# Nanobody variants against a bacterial CopZ zinc binding domain-containing protein

Target, CopZ zinc binding domain-containing protein: MEKEQVFKTCPMCGKDWRCRESFLDDPELNFNGYQPDFSAIEHGIFYFTHEISVCGSTMALKAETFLPLFQGRKYRENKQLSEECTKKCLNQQDLDRCPAHCMFAFVREVSQIIKDRSHRVN

Starting nanobody, numbered sequentially along the chain: EVQLVESGGGLVQPGGSLTLSCAASGFTASNYNNAWYRQAPGKKRELVAYIDPGGDMAYMKSVKGRFTISRDNAKNSVYLQMNSLRAEDTAVYYCAALETPNKSVYWGQGTLVTVSS

Computed backbone of the complex, before any changes:
């Protein structure tokens, strides 16, 4: 018997998501945070809350899992501490686009893609 | 030979902070899912925070934003940073190693956290 591969299991309630796409498309999940890692962009953290009455837990997943969702322009320079920096990366709850030509700006484009897919409708 | 040993529990005022430590011996903690559970008197044991081998984490609703789980692979140790403590956080806190989210393998002895107003 082969072990079935799942993308993610919620350790609080046991819900399985079999692939990244079903995870991102699940209206029960609320994408609500980004914590960058300024030493390694792929080690940043995205936060998802399983917003149902029997769970409510928040999962912190490595952003690298989602970075391939964006295929557009990526800047090479870190603009932290520069005049161009909007300081959005200091607020974990800020998921908005960054206008700076910063290497971290494309992660906020990934954030928009995720927000658009996880839009809650009930 | 296999042990998980918790430390860092104690008495703290509401709004205060504590750091719990869990030292693993006889096995490599990062090969397992690691978790903190807690149990208050008369209540069921509940999962508080969880970290998998890849470093992905999960938190129960009432502690999100206040508690942080982490693992130091060099020290073979798991930590729970608890901030903005409330009276309802009073419990015995247990460290556990799990093969899957619902299959625990090793447990520590527990450390008492008391938040008194």
């Amino acid at each position: 018997m082969e072990k079935e591969q799942v993308f993610k299991t919620c350790p609080m309630c046991g819900k399985d998501w079999r692939c990244r796409e079903s995870f991102l498309d699940d209206p029960e999940l609320n994408f609500n945070g980004y914590q960058p890692d300024f030493s390694a962009i792929e080690h940043g953290i995205f936060y998802f809350t399983h917003e149902i009455s029997v769970c409510g837990s928040t999962m912190a997943l490595k952003a690298e899992t989602f970075l391939p969702l964006f295929q557009g322009r990526k800047y090479r320079e870190n603009k932290q501490l520069s005049e161009e920096c909007t300081k959005k990366c200091l607020n974990q709850q800020d998921l908005d686009r960054c206008p700076a030509h910063c290497m971290f700006a494309f992660v906020r484009e990934v954030s928009q893609i995720i927000k658009d897919r996880s839009h809650r409708v009930n | 030979e296999v042990q998980l040993v918790e430390s860092g529990g104690g008495l703290v005022q509401p709004g205060g902070s504590l750091t719990l430590s869990c030292a693993a011996s006889g096995f490599t903690a990062s090969n397992y899912n690691n978790a903190w559970y807690r149990q208050a008197p008369g209540k069921k044991r509940e999962l508080v925070a969880y970290i998998d081998p890849g470093g992905d984490m999960a938190y129960m609703k009432s502690v999100k934003g206040r508690f942080t789980i982490s693992r130091d692979n060099a020290k073979n140790s798991v930590y729970l940073q608890m901030n903005s403590l409330r009276a309802e956080d009073t419990a015995v806190y247990y460290c556990a190693a799990l093969e899957t989210p619902n299959k625990s393998v090793y447990w520590g002895q527990g450390t008492l956290v008391t938040v008194s107003s």

All structures and binding effects described here are computed rather than measured.

## 1. E99D, P101Y, S104P

All three substitutions fall in the nanobody's CDR3, where P101 rests against target T9 and P11, while E99 and S104 make no lasting contact. The mutant is expected to be a much weaker binder than the starting design, which remains the incumbent. No reliable complex emerges, possibly because tyrosine is too bulky for the proline's place.

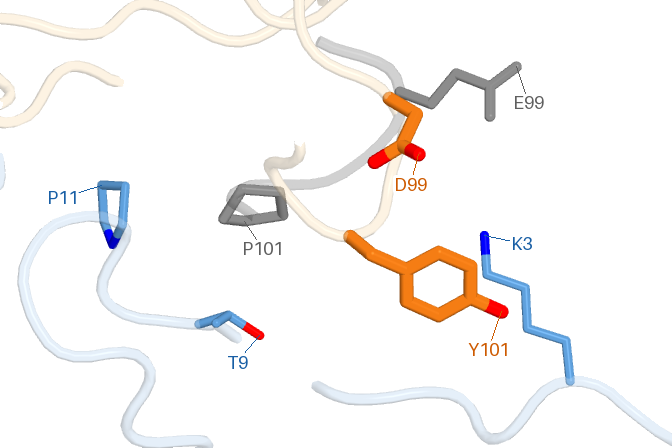
P101Y and E99D overlaid on the incumbent's pose, with old side chains gray, new ones orange, and target K3, T9 and P11 blue. Each close-up shows one of several predicted models, with close polar atoms joined by dashes; a bond that most other predictions lack is treated as absent in the text.

## 2. P53T, S104P

Neither P53 in CDR2 nor S104 in CDR3 steadily touches the target. This pair is expected to give a far weaker binder than the incumbent. Its placement is uncertain, and lost side-chain contacts cannot explain why; altered loop shape is one possibility.

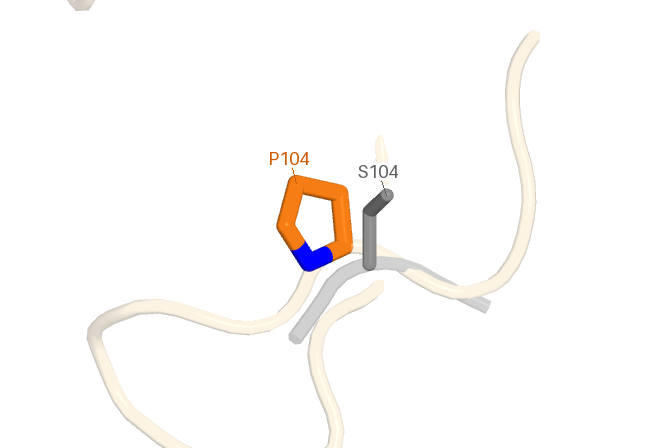
S104P overlaid on the incumbent's pose, with no target residue close enough to draw.

## 3. N31D, P101G

N31 in CDR1 has no regular partner, whereas binder P101 lies against target T9 and P11. A much weaker binder is expected, and no binding mode is well defined. Glycine may cost CDR3 both packing and stiffness, though N31D could contribute.

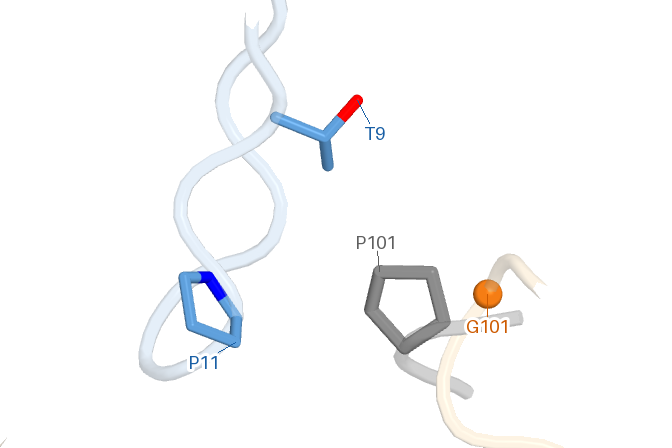
P101G superimposed on the incumbent's pose beside target T9 and P11.

## 4. D56I, P101M

D56 in CDR2 forms a salt bridge with target K8, touches L61 and hydrogen-bonds to the K62 backbone; binder P101 meets target T9 and P11. The mutant is expected to bind far more weakly. It has no dependable pose, plausibly because isoleucine cannot replace the aspartate's polar interactions.

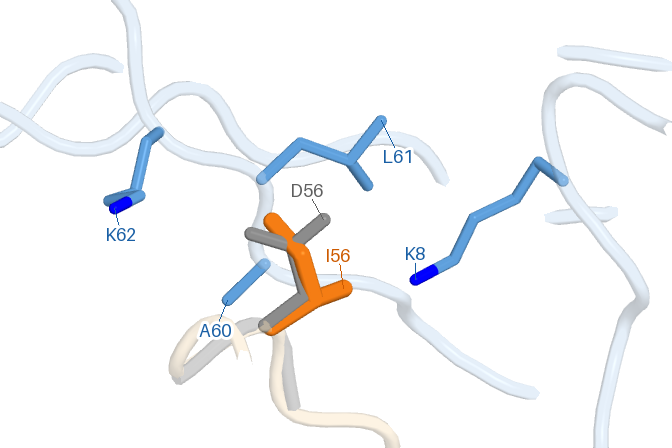
D56I on the incumbent's pose, near target K8, A60, L61 and K62.

## 5. Y50G, M57R, Y59E

In CDR2, Y50 leans on target P11, while M57 and Y59 make backbone-to-backbone hydrogen bonds with target A60 and T58, respectively. The expectation is a much weaker binder, with no clear placement. Losing the ring against P11 may matter, as may adding charges along the paired backbone.

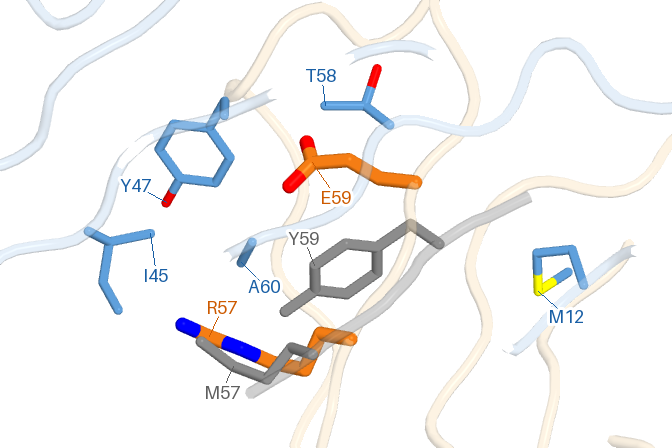
M57R and Y59E with target M12, I45, Y47, T58 and A60.

## 6. Y50V, Y59N, P101I

Binder Y50 and P101 both touch target P11, and binder Y59 pairs with the target's T58 backbone. This combination is expected to be a far weaker binder. Its contacts are unresolved; branched side chains may fit around P11 less well than the original rings.

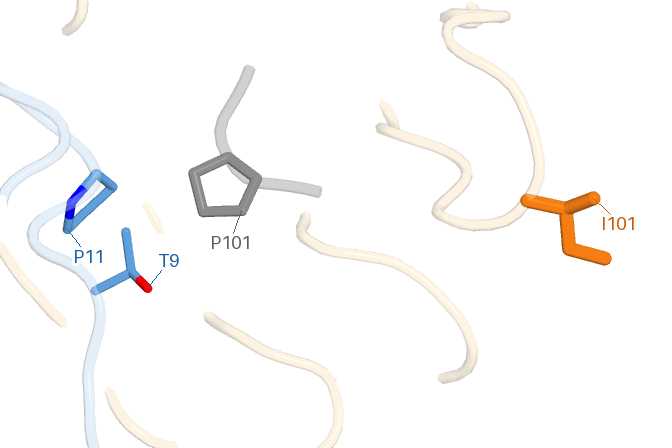
P101I laid onto the incumbent's pose next to target T9 and P11.

## 7. M57F, S104P

Binder M57 packs against target A60 and pairs with its backbone, while binder S104 has no steady contact. The mutant is expected to be a stronger binder and becomes the incumbent, carrying both substitutions forward.

F57 keeps the A60 interactions and also reaches target I45 and Y47, suggesting that its ring covers more hydrophobic surface. Packing against target T58 passes from binder K64 to Y59. P104 gains no steady contact but could shape CDR3, so neither substitution earns sole credit. Its tolerance here casts suspicion on the other substitutions in mutants 1 and 2.

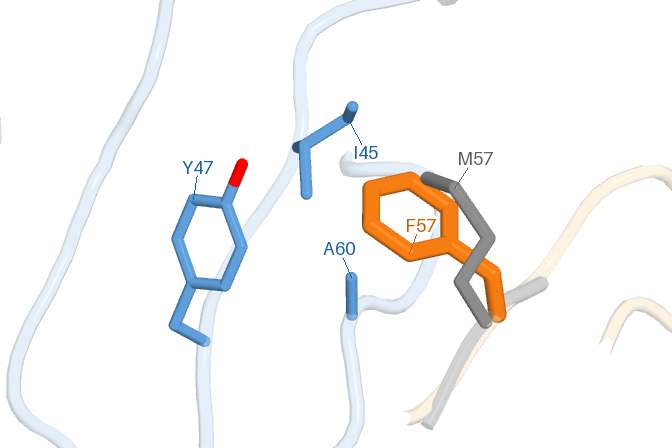
M57F with target I45, Y47 and A60.

## 8. G55Y, D56F, A58Q

Within CDR2, G55 grazes target K62, D56 pairs with target K8, and A58 sits against target P11 and M59. A far weaker binder than the new incumbent is expected. No convincing complex is found, perhaps because the larger side chains crowd the interface while a salt bridge is removed.

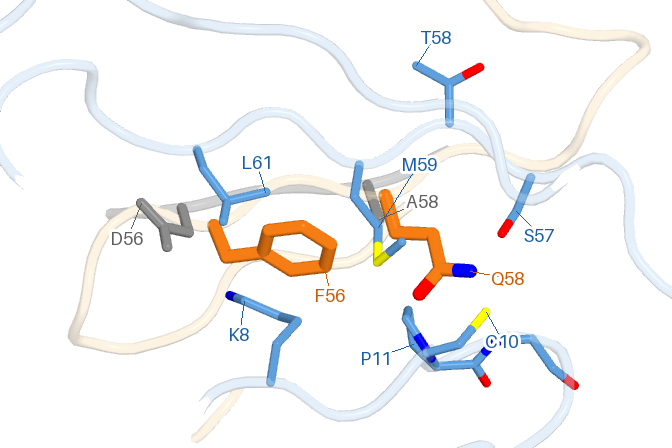
D56F and A58Q on the incumbent's pose, near target residues including K8, P11, M59 and L61.

## 9. Y50N, G54L, N102D

Binder Y50 packs against target P11, which N102 in CDR3 only brushes, and the binder's G54 backbone hydrogen-bonds to target K62. The mutant is expected to be a much weaker binder. Its pose is unsettled; asparagine may cover P11 poorly, and leucine may strain a turn suited to glycine.

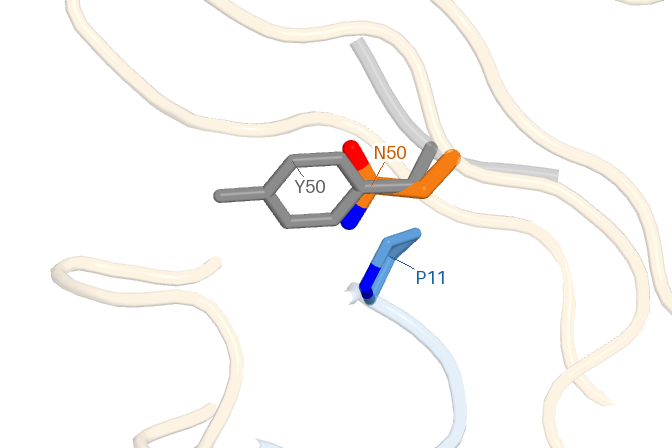
Y50N beside target P11.

## 10. F57M, A58F, E99D

Binder F57 touches target I45, Y47 and A60, binder A58 meets target P11 and M59, and E99 in CDR3 lacks a steady partner. Together these substitutions are expected to make a much stronger binder, and all three pass into the new incumbent alongside P104.

F58 keeps the alanine's partners, and its ring probably fills the nonpolar space by P11 and M59 more fully. M57 retains only A60, and D99 makes no lasting contact. Binder D56 adds packing against target K8, and binder K64 takes back the packing on target T58 from Y59. A58F is a plausible driver, but no mutant isolates it.

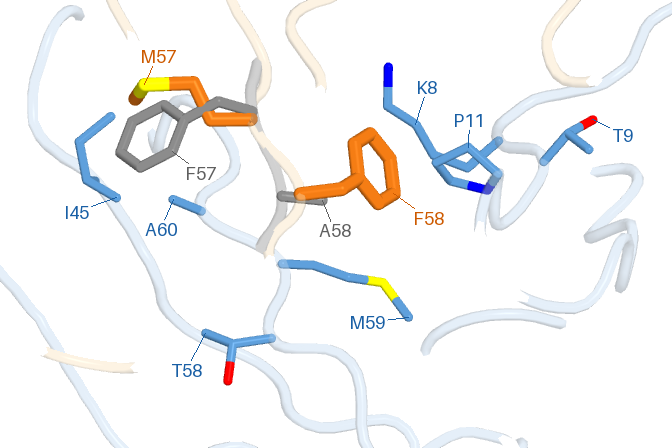
A58F and F57M among target residues including P11, I45, M59 and A60.

## 11. F58A, T100G

Binder F58 lies against target P11 and M59; T100 in CDR3 has no stable contact. Compared with the incumbent, a far weaker binder is expected, with no trustworthy pose. Losing the ring probably hurts, but earlier designs dock with A58, so a looser CDR3 may contribute.

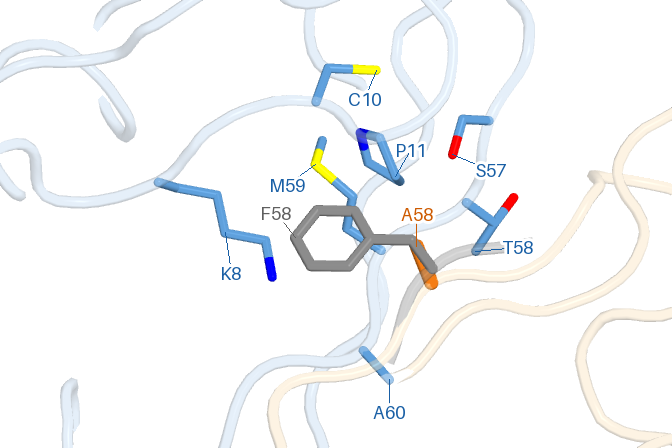
F58A with nearby target residues, including C10, P11 and M59.

## 12. F58A, P101D

Binder F58 and P101 share target P11 and also touch target M59 and T9, respectively. The mutant is expected to bind much more weakly and cannot be placed reliably. Reduced nonpolar cover and a new charge beside P11 could both be responsible.

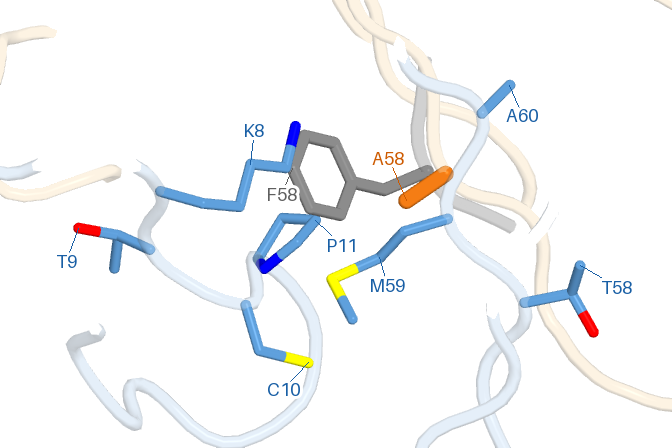
F58A near target residues including T9, P11 and M59.

## 13. G54Q, D56E

Binder G54 and D56 both hydrogen-bond to target K62, and D56 also forms a salt bridge with target K8. The result is expected to be a far weaker binder, with no settled interface. Keeping the charge does not suffice here: glutamate may be too long, or the turn may need glycine.

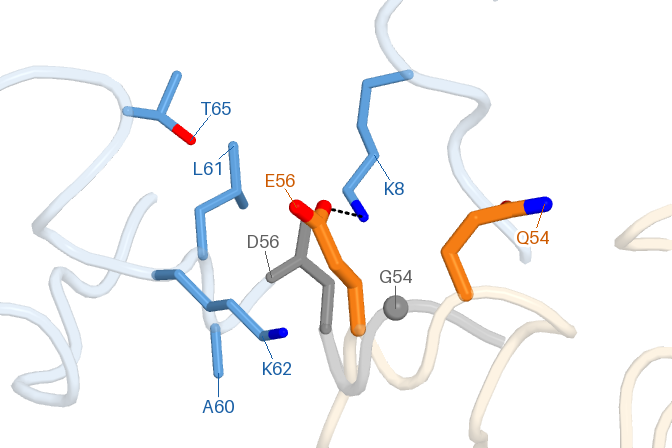
D56E and G54Q with target K8, A60, L61, K62 and T65.

## 14. D52Y, G54Q, Y59S

D52 in CDR2 forms a salt bridge with target K8, while the backbones of binder G54 and Y59 bond to target K62 and T58. A much weaker binder is expected. New contacts are uncertain, but exchanging an acid for a bulky ring beside K8 is a likely cost.

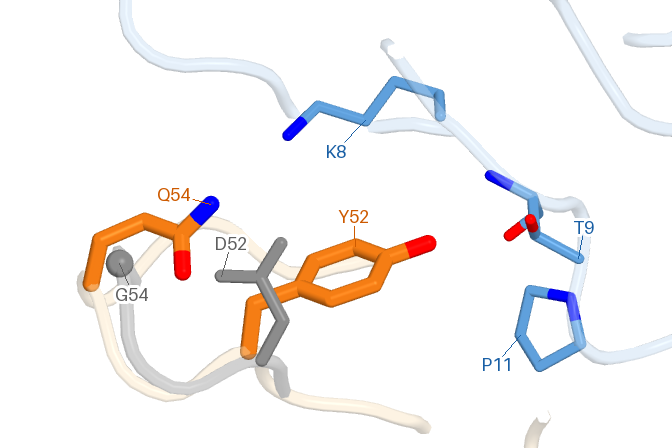
D52Y and G54Q overlaid on the incumbent's pose, with target K8, T9 and P11.

## 15. D52A, Y59R

Binder D52 offsets the charge of target K8, and binder Y59 pairs with the target's T58 backbone. This mutant is expected to be a far weaker binder and has no clear docking position. Alanine adds no bulk, which points to the missing salt bridge, although arginine may also interfere.

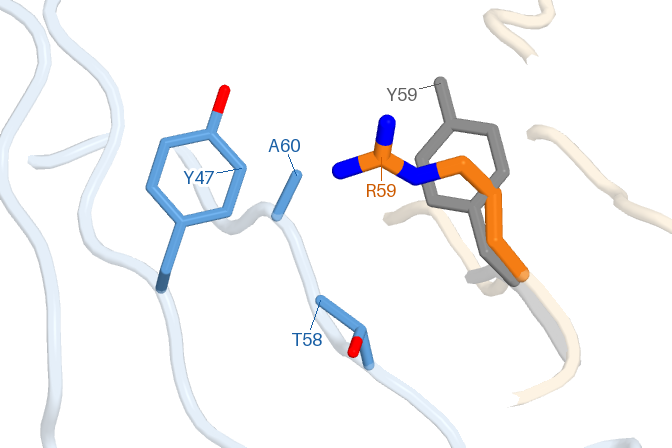
Y59R on the incumbent's pose beside target Y47, T58 and A60.

## 16. Y50L, Y59T

Binder Y50 covers target P11, while binder Y59 bonds to target T58 through its backbone. Replacing both is expected to yield a much weaker binder, with no dependable complex. Leucine may lack the flat face that suits proline; threonine can in principle keep the backbone bond, so its role is unclear.

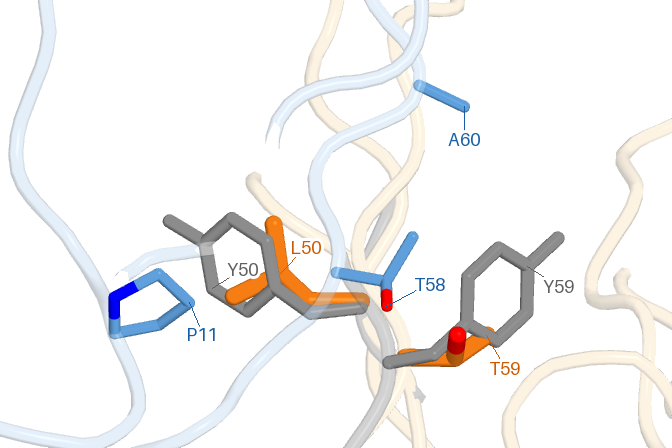
Y59T and Y50L superimposed on the incumbent's pose, with target P11, T58 and A60.

## 17. G54D, D56Q, F58I

Binder G54 bonds to target K62, binder D56 engages target K8, L61 and K62, and binder F58 meets target P11 and M59. The mutant is expected to be a far weaker binder, so the incumbent stays. No firm pose is obtained; a strained turn, a lost salt bridge and reduced packing are all possible causes.

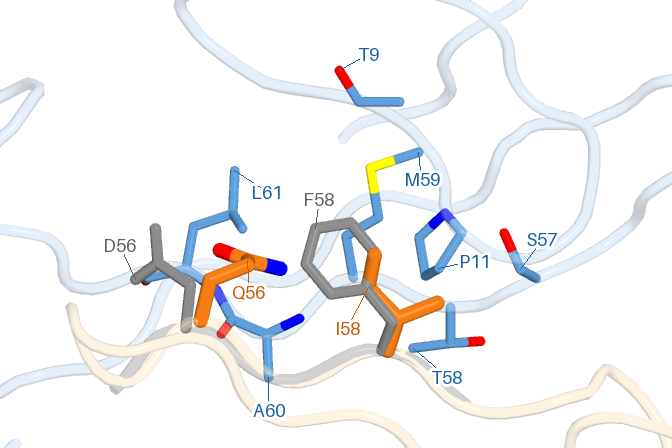
F58I and D56Q on the incumbent's pose, near target residues including P11, M59 and L61.

## Final design and target preferences

Mutant 10 is the best overall. It differs from the start by A58F, E99D and S104P and is expected to be a much stronger binder, with a confidently modelled interface.

Final nanobody: EVQLVESGGGLVQPGGSLTLSCAASGFTASNYNNAWYRQAPGKKRELVAYIDPGGDMFYMKSVKGRFTISRDNAKNSVYLQMNSLRAEDTAVYYCAALDTPNKPVYWGQGTLVTVSS

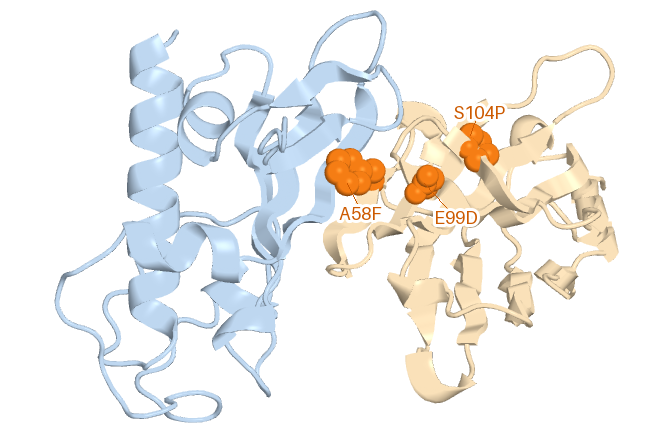
The final complex, with the target pale blue, the binder pale orange and side chains that differ from the start as orange spheres.

The predictions favor an interface led by CDR2, whose backbone at positions 57 and 59 pairs with the target strand at A60 and T58. Methionine and phenylalanine both fit at 57. Around target P11, they favor rings at binder Y50, F58 and P101, supported by framework L47 and M60 against target M12. On the polar side, they favor short acids at binder 52 and 56 facing target K8, and glycine at 54 beside target K62.

They disfavor combinations that strip packing from target P11, replace either aspartate facing K8, or alter the binder's P53–G55 turn. Because every mutant combines substitutions, these preferences for individual positions remain inferences.